The target was bacterial dihydrofolate reductase.

Target sequence: MTRPPDISLIVAMARNRVIGADNAMPWHLSADLKRFRALTLGKPVLMGRKTHESIGRVLPGRQNIILTRSPDFHAPGCTIVHDLGELATVCSGAPELMVIGGSAVYEALLPRARRLYLTLIDHDYPGDTYFPEFAAADWREISREDVRNDPDFPWPYSYLVLERASPEARCQ

Starting nanobody, numbered sequentially along its chain: EVKLVESGGGLVQPGGSLRLSCAASGSLSRFGLAGWYRQTPGKQRDLVADIISNGITNYGDSVKGRFTISRDNTKNTVYLQMNSLKPEDTAVYYCYGSRRFLPAYWGQGTQVTVSS

In silico complex, binder last:
């Protein structure tokens, strides 16, 4: 009856694949915040407990779903799930679920993802948290925007949308 | 709601020093990244420096080696020590605190003027 959502991951990462340091984003890039909001508004978003705590509030205009093993965890205004099997039910007909972090949640959901929304910063940052490895051959770039002259950010960056590649022919 | 209040700006001669402070009305620890931007009239904003909660720092090229950023979470304050000041450092200095996926909080700004 209810179709499960397509799973998308959305992430900003440094050239060395860092996505965080001490549970913080090590850069401030306001253009990426605007893109993140535009892509996620009106959709369910899935995050781990530490990511929710680093935000410090419910993200407005989106169903906030928190994956945690803590049975007594409470977050007013959020949907709590304890395993991935609950996602189809709690997303209730939404066509797309946006995975927003952290690294453990990205790693768990990457095998099931149909799309990656990437922001790639052309600079190395020190950090302790990384995006999971993925094979470029498994993904097809469907759009790309390169930004070299943002006056509010010192490094070039790119916005990519990748979709999971289909086999060229099923019986090959 | 958290407010950020800068202090320590003023007029100083070239080669002088100033220390800017940014006091958070709530817990500074809720900002994973905090720091300073500056804006010169008629120009875009420049990153001056920022600091992650674990002490990792980042500096703009024009201030590296002359400015030092620090944070004291027990006093809920971010500091910017500015040494060897040049006329080019004249600007309004804005404190900011950043969280994931939400707009940053900004202070009202404090004027620094480096002039003979």
């Amino acid at each position: 009856m209810t179709r499960p959502p397509d799973i998308s991951l959305i992430v900003a990462m440094a050239r060395n694949r860092v996505i965080g340091a001490d549970n913080a984003m090590p850069w401030h890039l306001s253009a990426d915040l605007k893109r993140f909001r535009a892509l996620t508004l009106g959709k369910p978003v899935l995050m781990g407990r530490k990511t929710h705590e680093s935000i410090g509030r419910v993200l407005p205009g989106r169903q906030n779903i928190i994956l945690t093993r803590s049975p007594d965890f409470h977050a007013p205004g959020c949907t709590i799930v304890h395993d991935l099997g609950e996602l189809a039910t709690v997303c209730s007909g939404a066509p797309e679920l946006m995975v927003i972090g952290g690294s453990a949640v990205y790693e768990a959901l990457l095998p099931r993802a149909r799309r990656l929304y990437l922001t790639l910063i052309d600079h190395d940052y020190p950090g302790d948290t990384y995006f999971p490895e993925f094979a470029a051959a498994d993904w097809r770039e469907i759009s790309r925007e390169d930004v070299r002259n943002d006056p509010d950010f010192p490094w070039p960056y790119s916005y990519l949308v990748l979709e999971r590649a289909s086999p060229e022919a099923r019986c090959q | 709601e958290v407010k950020l209040v800068e202090s320590g700006g003023g007029l100083v001669q070239p080669g002088g020093s100033l220390r800017l402070s940014c006091a958070a009305s709530g817990s500074l620890s809720r900002f994973g990244l905090a720091g300073w931007y500056r804006q010169t009239p008629g120009k875009q904003r420049d990153l001056v420096a920022d600091i992650i909660s674990n002490g990792i720092t980042n500096y703009g090229d024009s201030v590296k080696g002359r400015f030092t950023i620090s944070r004291d979470n027990t006093k809920n304050t971010v500091y910017l020590q500015m040494n060897s000041l040049k006329p080019e450092d004249t600007a309004v200095y804005y404190c900011y605190g950043s969280r994931r996926f939400l707009p940053a909080y900004w202070g009202q700004g404090t004027q620094v003027t480096v002039s003979s």

All structures and reported effects on binding came from computation, and none was measured experimentally.

## Variant 1

Swapping L to F at position 33 (CDR1), I to D at 56 (CDR2) and S to E at 98 (CDR3) ranked far worse than the starting design, the first reference. Binder L33 had packed against target P26, W27 and H28, and binder I56 against target P126. No reliable pose emerged, so crowding and the added charges remained only possible causes.

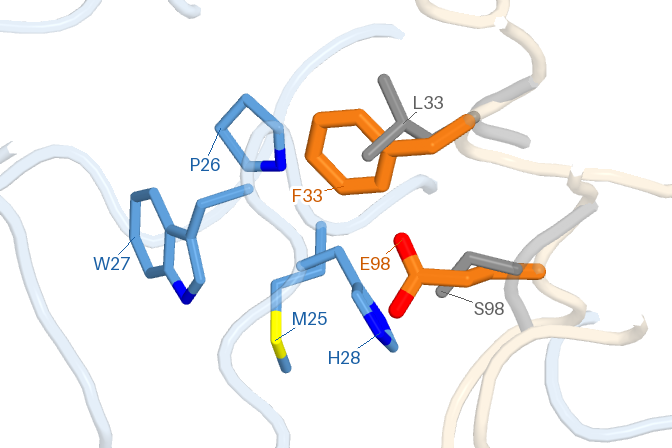
L to F at 33 and S to E at 98, laid onto the earlier pose, with old side chains gray, new ones orange and target M25, P26, W27 and H28 blue. Throughout, dashed lines are the polar contacts of just the one model drawn; the text counts only contacts that most of the models share.

## Variant 2

With N to R at position 54 (CDR2) and L to S at 102 (CDR3), the design ranked better and became the reference. The serine traded leucine's packing against target I55, R57 and L59 for a hydrogen bond to R57, while the arginine lost asparagine's contact with target D22. Binder R100 exchanged its hydrogen bond to the target I19 backbone for one to target S54. A smaller residue at 102 may have let the loop settle differently.

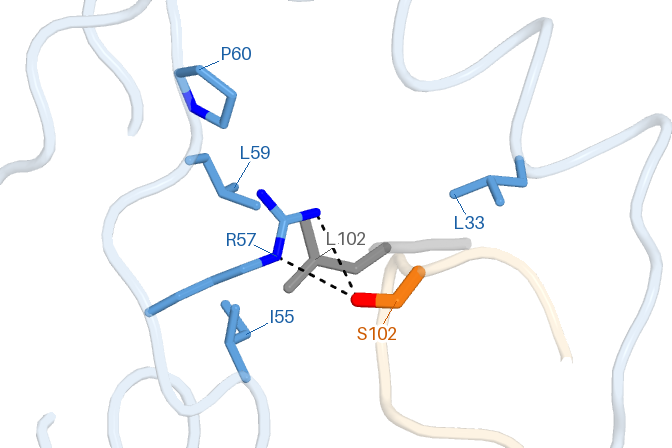
L to S at 102, near target I55, R57 and L59.

## Variant 3

The combination of L to P at position 33 and R to Y at 99 (CDR3) ranked far worse. Proline kept target P26 and W27 but lost H28, and tyrosine found no stable partner. Binder R100 and F101 also lost contacts, suggesting that CDR3 had been unsettled.

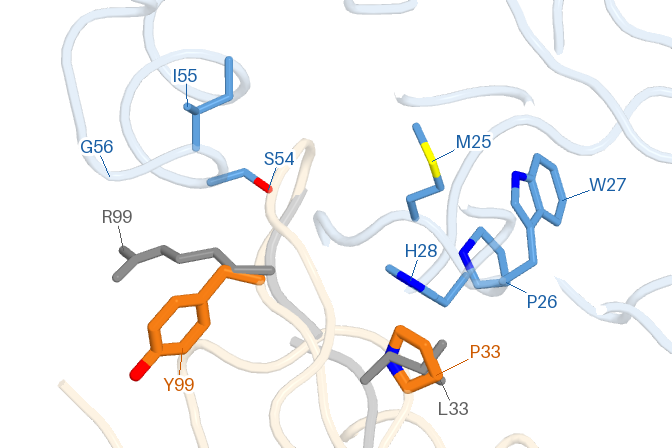
L to P at 33 and R to Y at 99, near target P26, W27, H28 and I55.

## Variant 4

Three CDR3 swaps, F to Q at position 101, S to T at 102 and A to M at 104, ranked far worse. Glutamine lost phenylalanine's contacts with target M25 and I100, threonine lost the hydrogen bond to target R57, and methionine simply kept target H28. A polar amide probably suited the hydrophobic pocket around target F36 and I55 poorly.

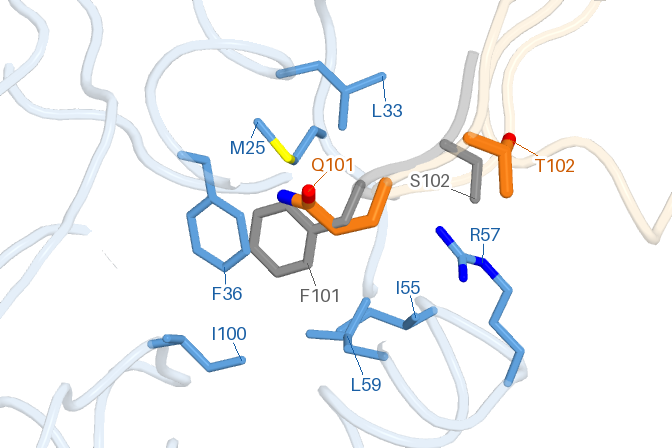
F to Q at 101 and S to T at 102, near target M25, F36, R57 and I100.

## Variant 5

Changing L to Y at position 33 and Y to F at 96 (CDR3) gave a far worse ranking. Tyrosine met the same target residues as leucine, P26, W27 and H28, and position 96 lost only a faint touch on H28. Binder N58 left target Y125, but such small changes did not explain the drop.

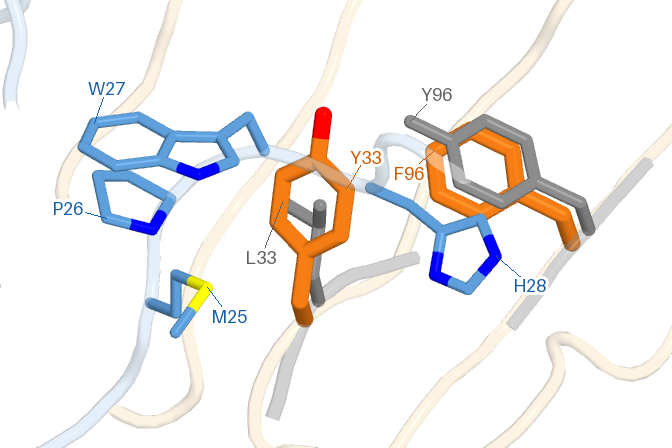
L to Y at 33 and Y to F at 96, near target P26, W27 and H28.

## Variant 6

This variant carried D to I at position 50 and S to A at 53, both in CDR2, with A to K at 104; it ranked far worse. Its pose was uncertain. Alanine could not keep serine's side-chain hydrogen bond to target D22, and lysine may have been too long beside target H28, where alanine had packed.

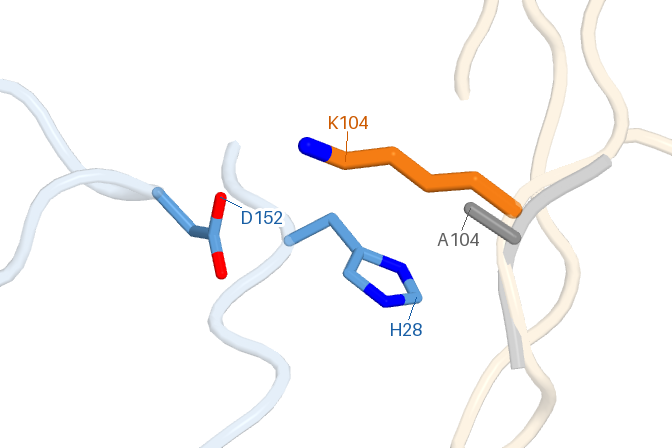
A to K at 104, near target H28 and D152.

## Variant 7

The ranking was worse with D to F at position 50, S to T at 98 and F to W at 101. Phenylalanine at 50 packed against target P26 and Y125, while threonine lost serine's hydrogen bond to target H28. Tryptophan gained target D32 and L33 but left L59 and I100. Binder L33 also lost target W27, perhaps because of added bulk nearby.

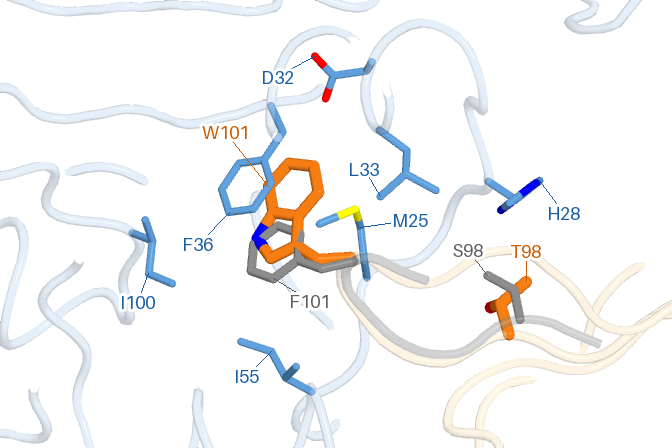
F to W at 101 and S to T at 98, near target H28, D32, L33 and F36.

## Variant 8

Swapping I to A at position 52 (CDR2), R to G at 54 and Y to L at 96 ranked better, giving a new reference. Alanine kept target A21 and exchanged A24 and P26 for D22. Glycine made a backbone hydrogen bond to D22 where arginine had lacked a lasting partner, and leucine packed against target H28.

In the binder framework, Y37 replaced L47 against target P154, and Q44 hydrogen-bonded to the backbone of target D150 and F153. Smaller side chains may have allowed a closer approach, though no swap was tested alone.

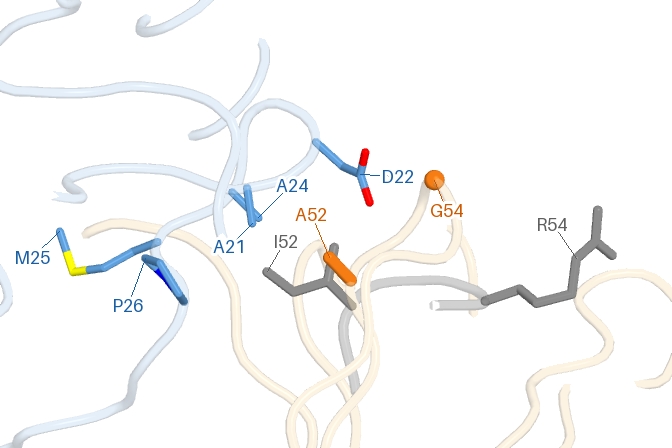
I to A at 52 and R to G at 54, near target A21, D22 and P26.

## Variant 9

Three swaps to leucine, F to L at position 31 (CDR1), S to L at 98 and S to L at 102, ranked worse. Position 31 stayed clear of the target, 98 packed against target H28, and 102 traded its hydrogen bond for packing against target I55 and R57. The recent framework contacts of binder Y37 and Q44 disappeared, a loss that may have outweighed the new packing.

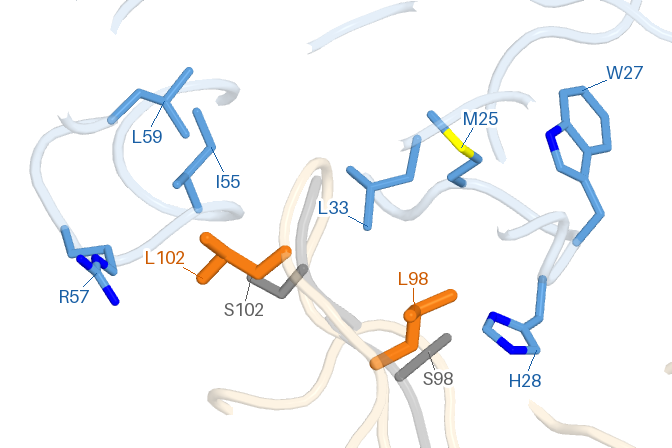
S to L at both 98 and 102, near target H28, I55 and R57.

## Variant 10

A far worse ranking followed A to N at position 52, G to N at 54 and S to L at 102. The pose shifted, and the asparagines left target D22 to hydrogen-bond with the backbone of target P26 and P126, respectively. Leucine regained target I55, R57 and L59, but the same framework contacts vanished again. The new bonds apparently did not compensate for the displacement.

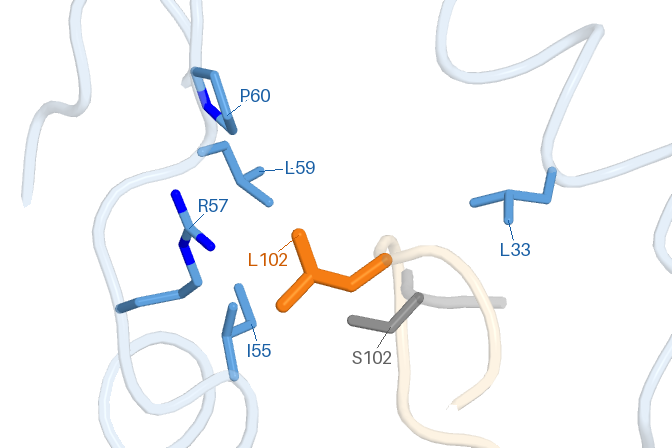
S to L at 102, near target I55, R57 and L59.

## Variant 11

With N to Y at position 58 (CDR2) and R to K at 99, the variant ranked far worse. Tyrosine extended asparagine's contact with target P126 to Y125 and H123, hydrogen-bonding to the latter. Lysine, however, only grazed target I55, against which arginine had packed, and binder Y37 lost target P154. Either loss could have contributed.

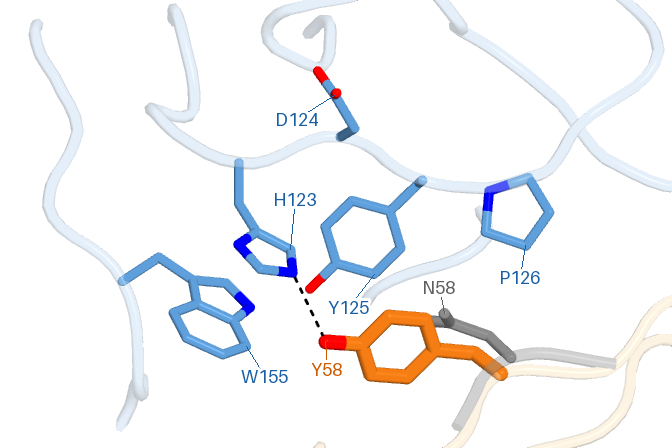
N to Y at 58, near target H123, Y125 and P126.

## Variant 12

Together, S to A at position 53, R to G at 100 (CDR3) and S to I at 102 ranked far worse. No dependable pose was found. The replaced side chains had hydrogen-bonded to target D22, S54 and R57, respectively, and none of the new ones could do so.

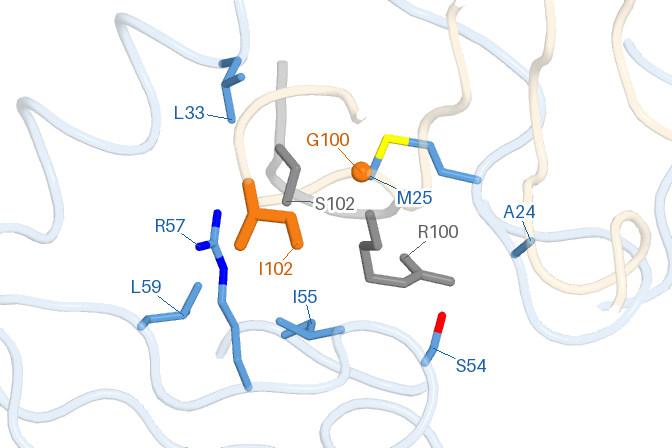
R to G at 100 and S to I at 102, near target M25, S54 and R57.

## Variant 13

Pairing G to S at position 55 (CDR2) with R to G at 100 ranked far worse. The complex again could not be placed with confidence. Glycine at 100 removed the long side chain that had lain against target M25, S54 and I55, a likely cost. Serine may also have strained the turn where binder G55 had made a backbone hydrogen bond to target D22.

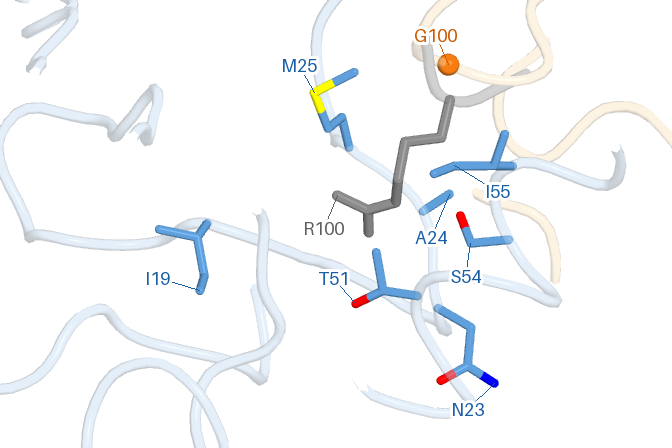
R to G at 100, near target M25, S54 and I55.

## Variant 14

The swaps G to L at position 32 (CDR1) and S to W at 98 ranked far worse. The original small residues had only brushed target A24 and H28, respectively. There may have been little room for larger ones, but the pose was too uncertain to tell.

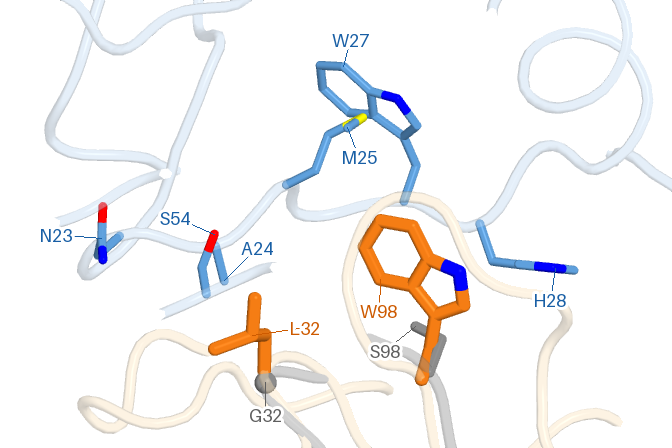
G to L at 32 and S to W at 98, near target A24 and H28.

## Variant 15

Changing S to N at position 98, F to M at 101 and S to W at 102 ranked worse. Asparagine hydrogen-bonded to target H28, and tryptophan to the target I55 backbone instead of R57. Methionine gained target L33 but lost M25 and I100, perhaps filling the pocket less well than a ring. Binder Y37, R45 and L96 also lost contacts.

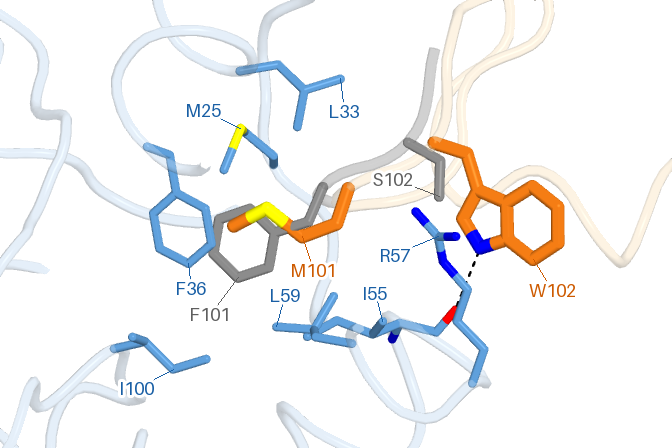
F to M at 101 and S to W at 102, near target M25, F36, I55 and R57.

## Variant 16

The variant with T to M at position 57 (CDR2), F to W at 101 and S to A at 102 ranked better and became the reference. Methionine, like threonine, scarcely met target P126, although neighboring binder I56 gained target G127. Tryptophan kept target M25, F36 and I55 while exchanging L59 and I100 for D32 and L33. Alanine gave up the hydrogen bond to target R57, which was evidently dispensable here.

Tryptophan had made the same contacts in variant 7, so the differing outcomes probably reflected the other residues present.

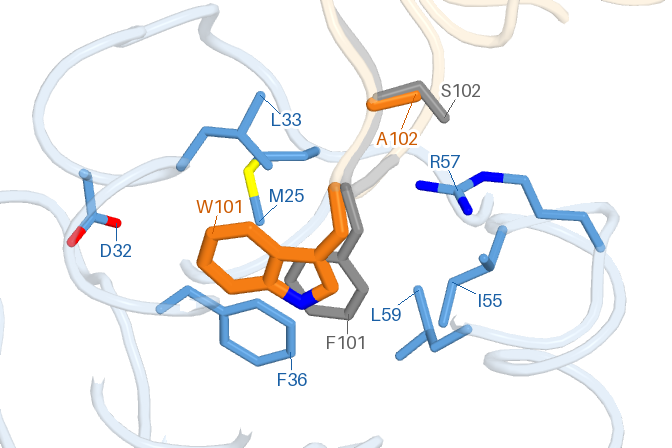
F to W at 101 and S to A at 102, near target D32, L33, F36 and R57.

## Variant 17

The ranking stayed about level with S to K at position 53, R to V at 99 and A to Q at 102, and the reference was kept. Lysine lost the hydrogen bond to the target D22 backbone. Valine still packed against target I55 but lost arginine's hydrogen bond to its backbone. Glutamine supplied such a bond and packed against target R57, possibly offsetting the losses.

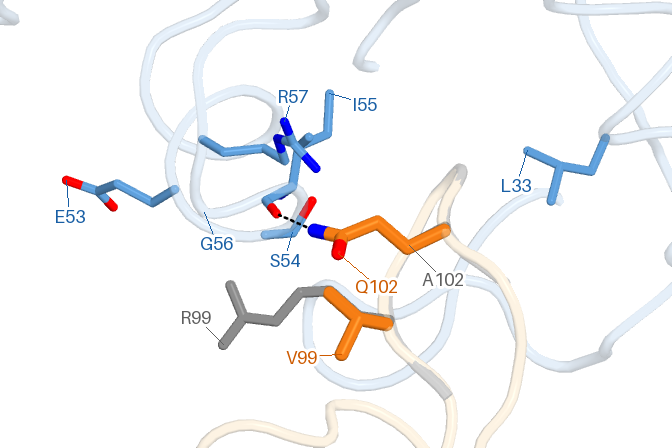
R to V at 99 and A to Q at 102, near target I55 and R57.

## Variant 18

Swapping G to Y at position 32, S to N at 53 and P to I at 103 (CDR3) ranked far worse. No trustworthy pose was obtained. As in variant 14, a large residue had replaced the glycine beside target A24, but disturbing the serine's bond to target D22 or the proline's packing against target L33 could also have mattered.

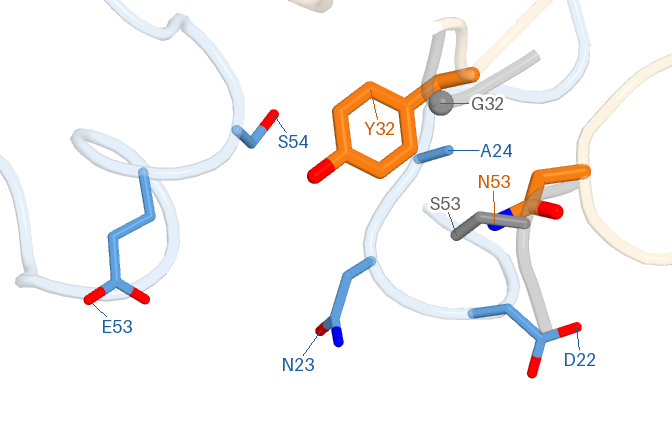
G to Y at 32 and S to N at 53, near target D22 and A24.

## What the predictions favored

Variant 16 was the best design overall and ranked far better than the start, with a confidently predicted interface. It carried A52, G54, M57, L96, W101 and A102 in place of the original binder residues.

Final sequence: EVKLVESGGGLVQPGGSLRLSCAASGSLSRFGLAGWYRQTPGKQRDLVADIASGGIMNYGDSVKGRFTISRDNTKNTVYLQMNSLKPEDTAVYYCLGSRRWAPAYWGQGTQVTVSS

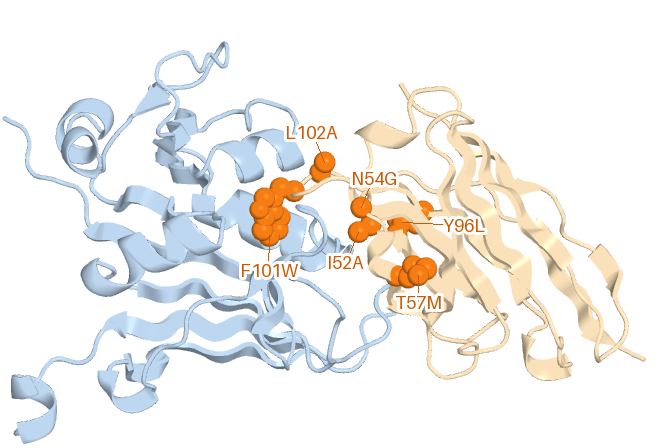
The final complex, with the target pale blue, the binder pale orange and side chains that differed from the start as orange spheres.

In CDR3, the predictions favored an aromatic residue at 101 in the pocket lined by target M25, F36 and I55, with R100 against target M25 and S54 and P103 against target L33. Small residues at 102 accompanied improvements, although glutamine was tolerated in one combination. In CDR2, they favored a compact turn, with alanine at 52 and glycines at 54 and 55 whose backbones bonded to target D22, and hydrophobic I56 beside target P126.

Binder leucines at 33 and 96 covered target P26, W27 and H28, while framework Y37, Q44, R45 and L47 held the target loop from D150 to W155 through packing and hydrogen bonds to its backbone. Since swaps always came in groups, the warnings were provisional: the predictions disfavored bulk at binder positions 32 and 98, replacement of binder L33, glycine at 100, non-aromatic residues at 101, and new local contacts gained at the expense of the framework's hold.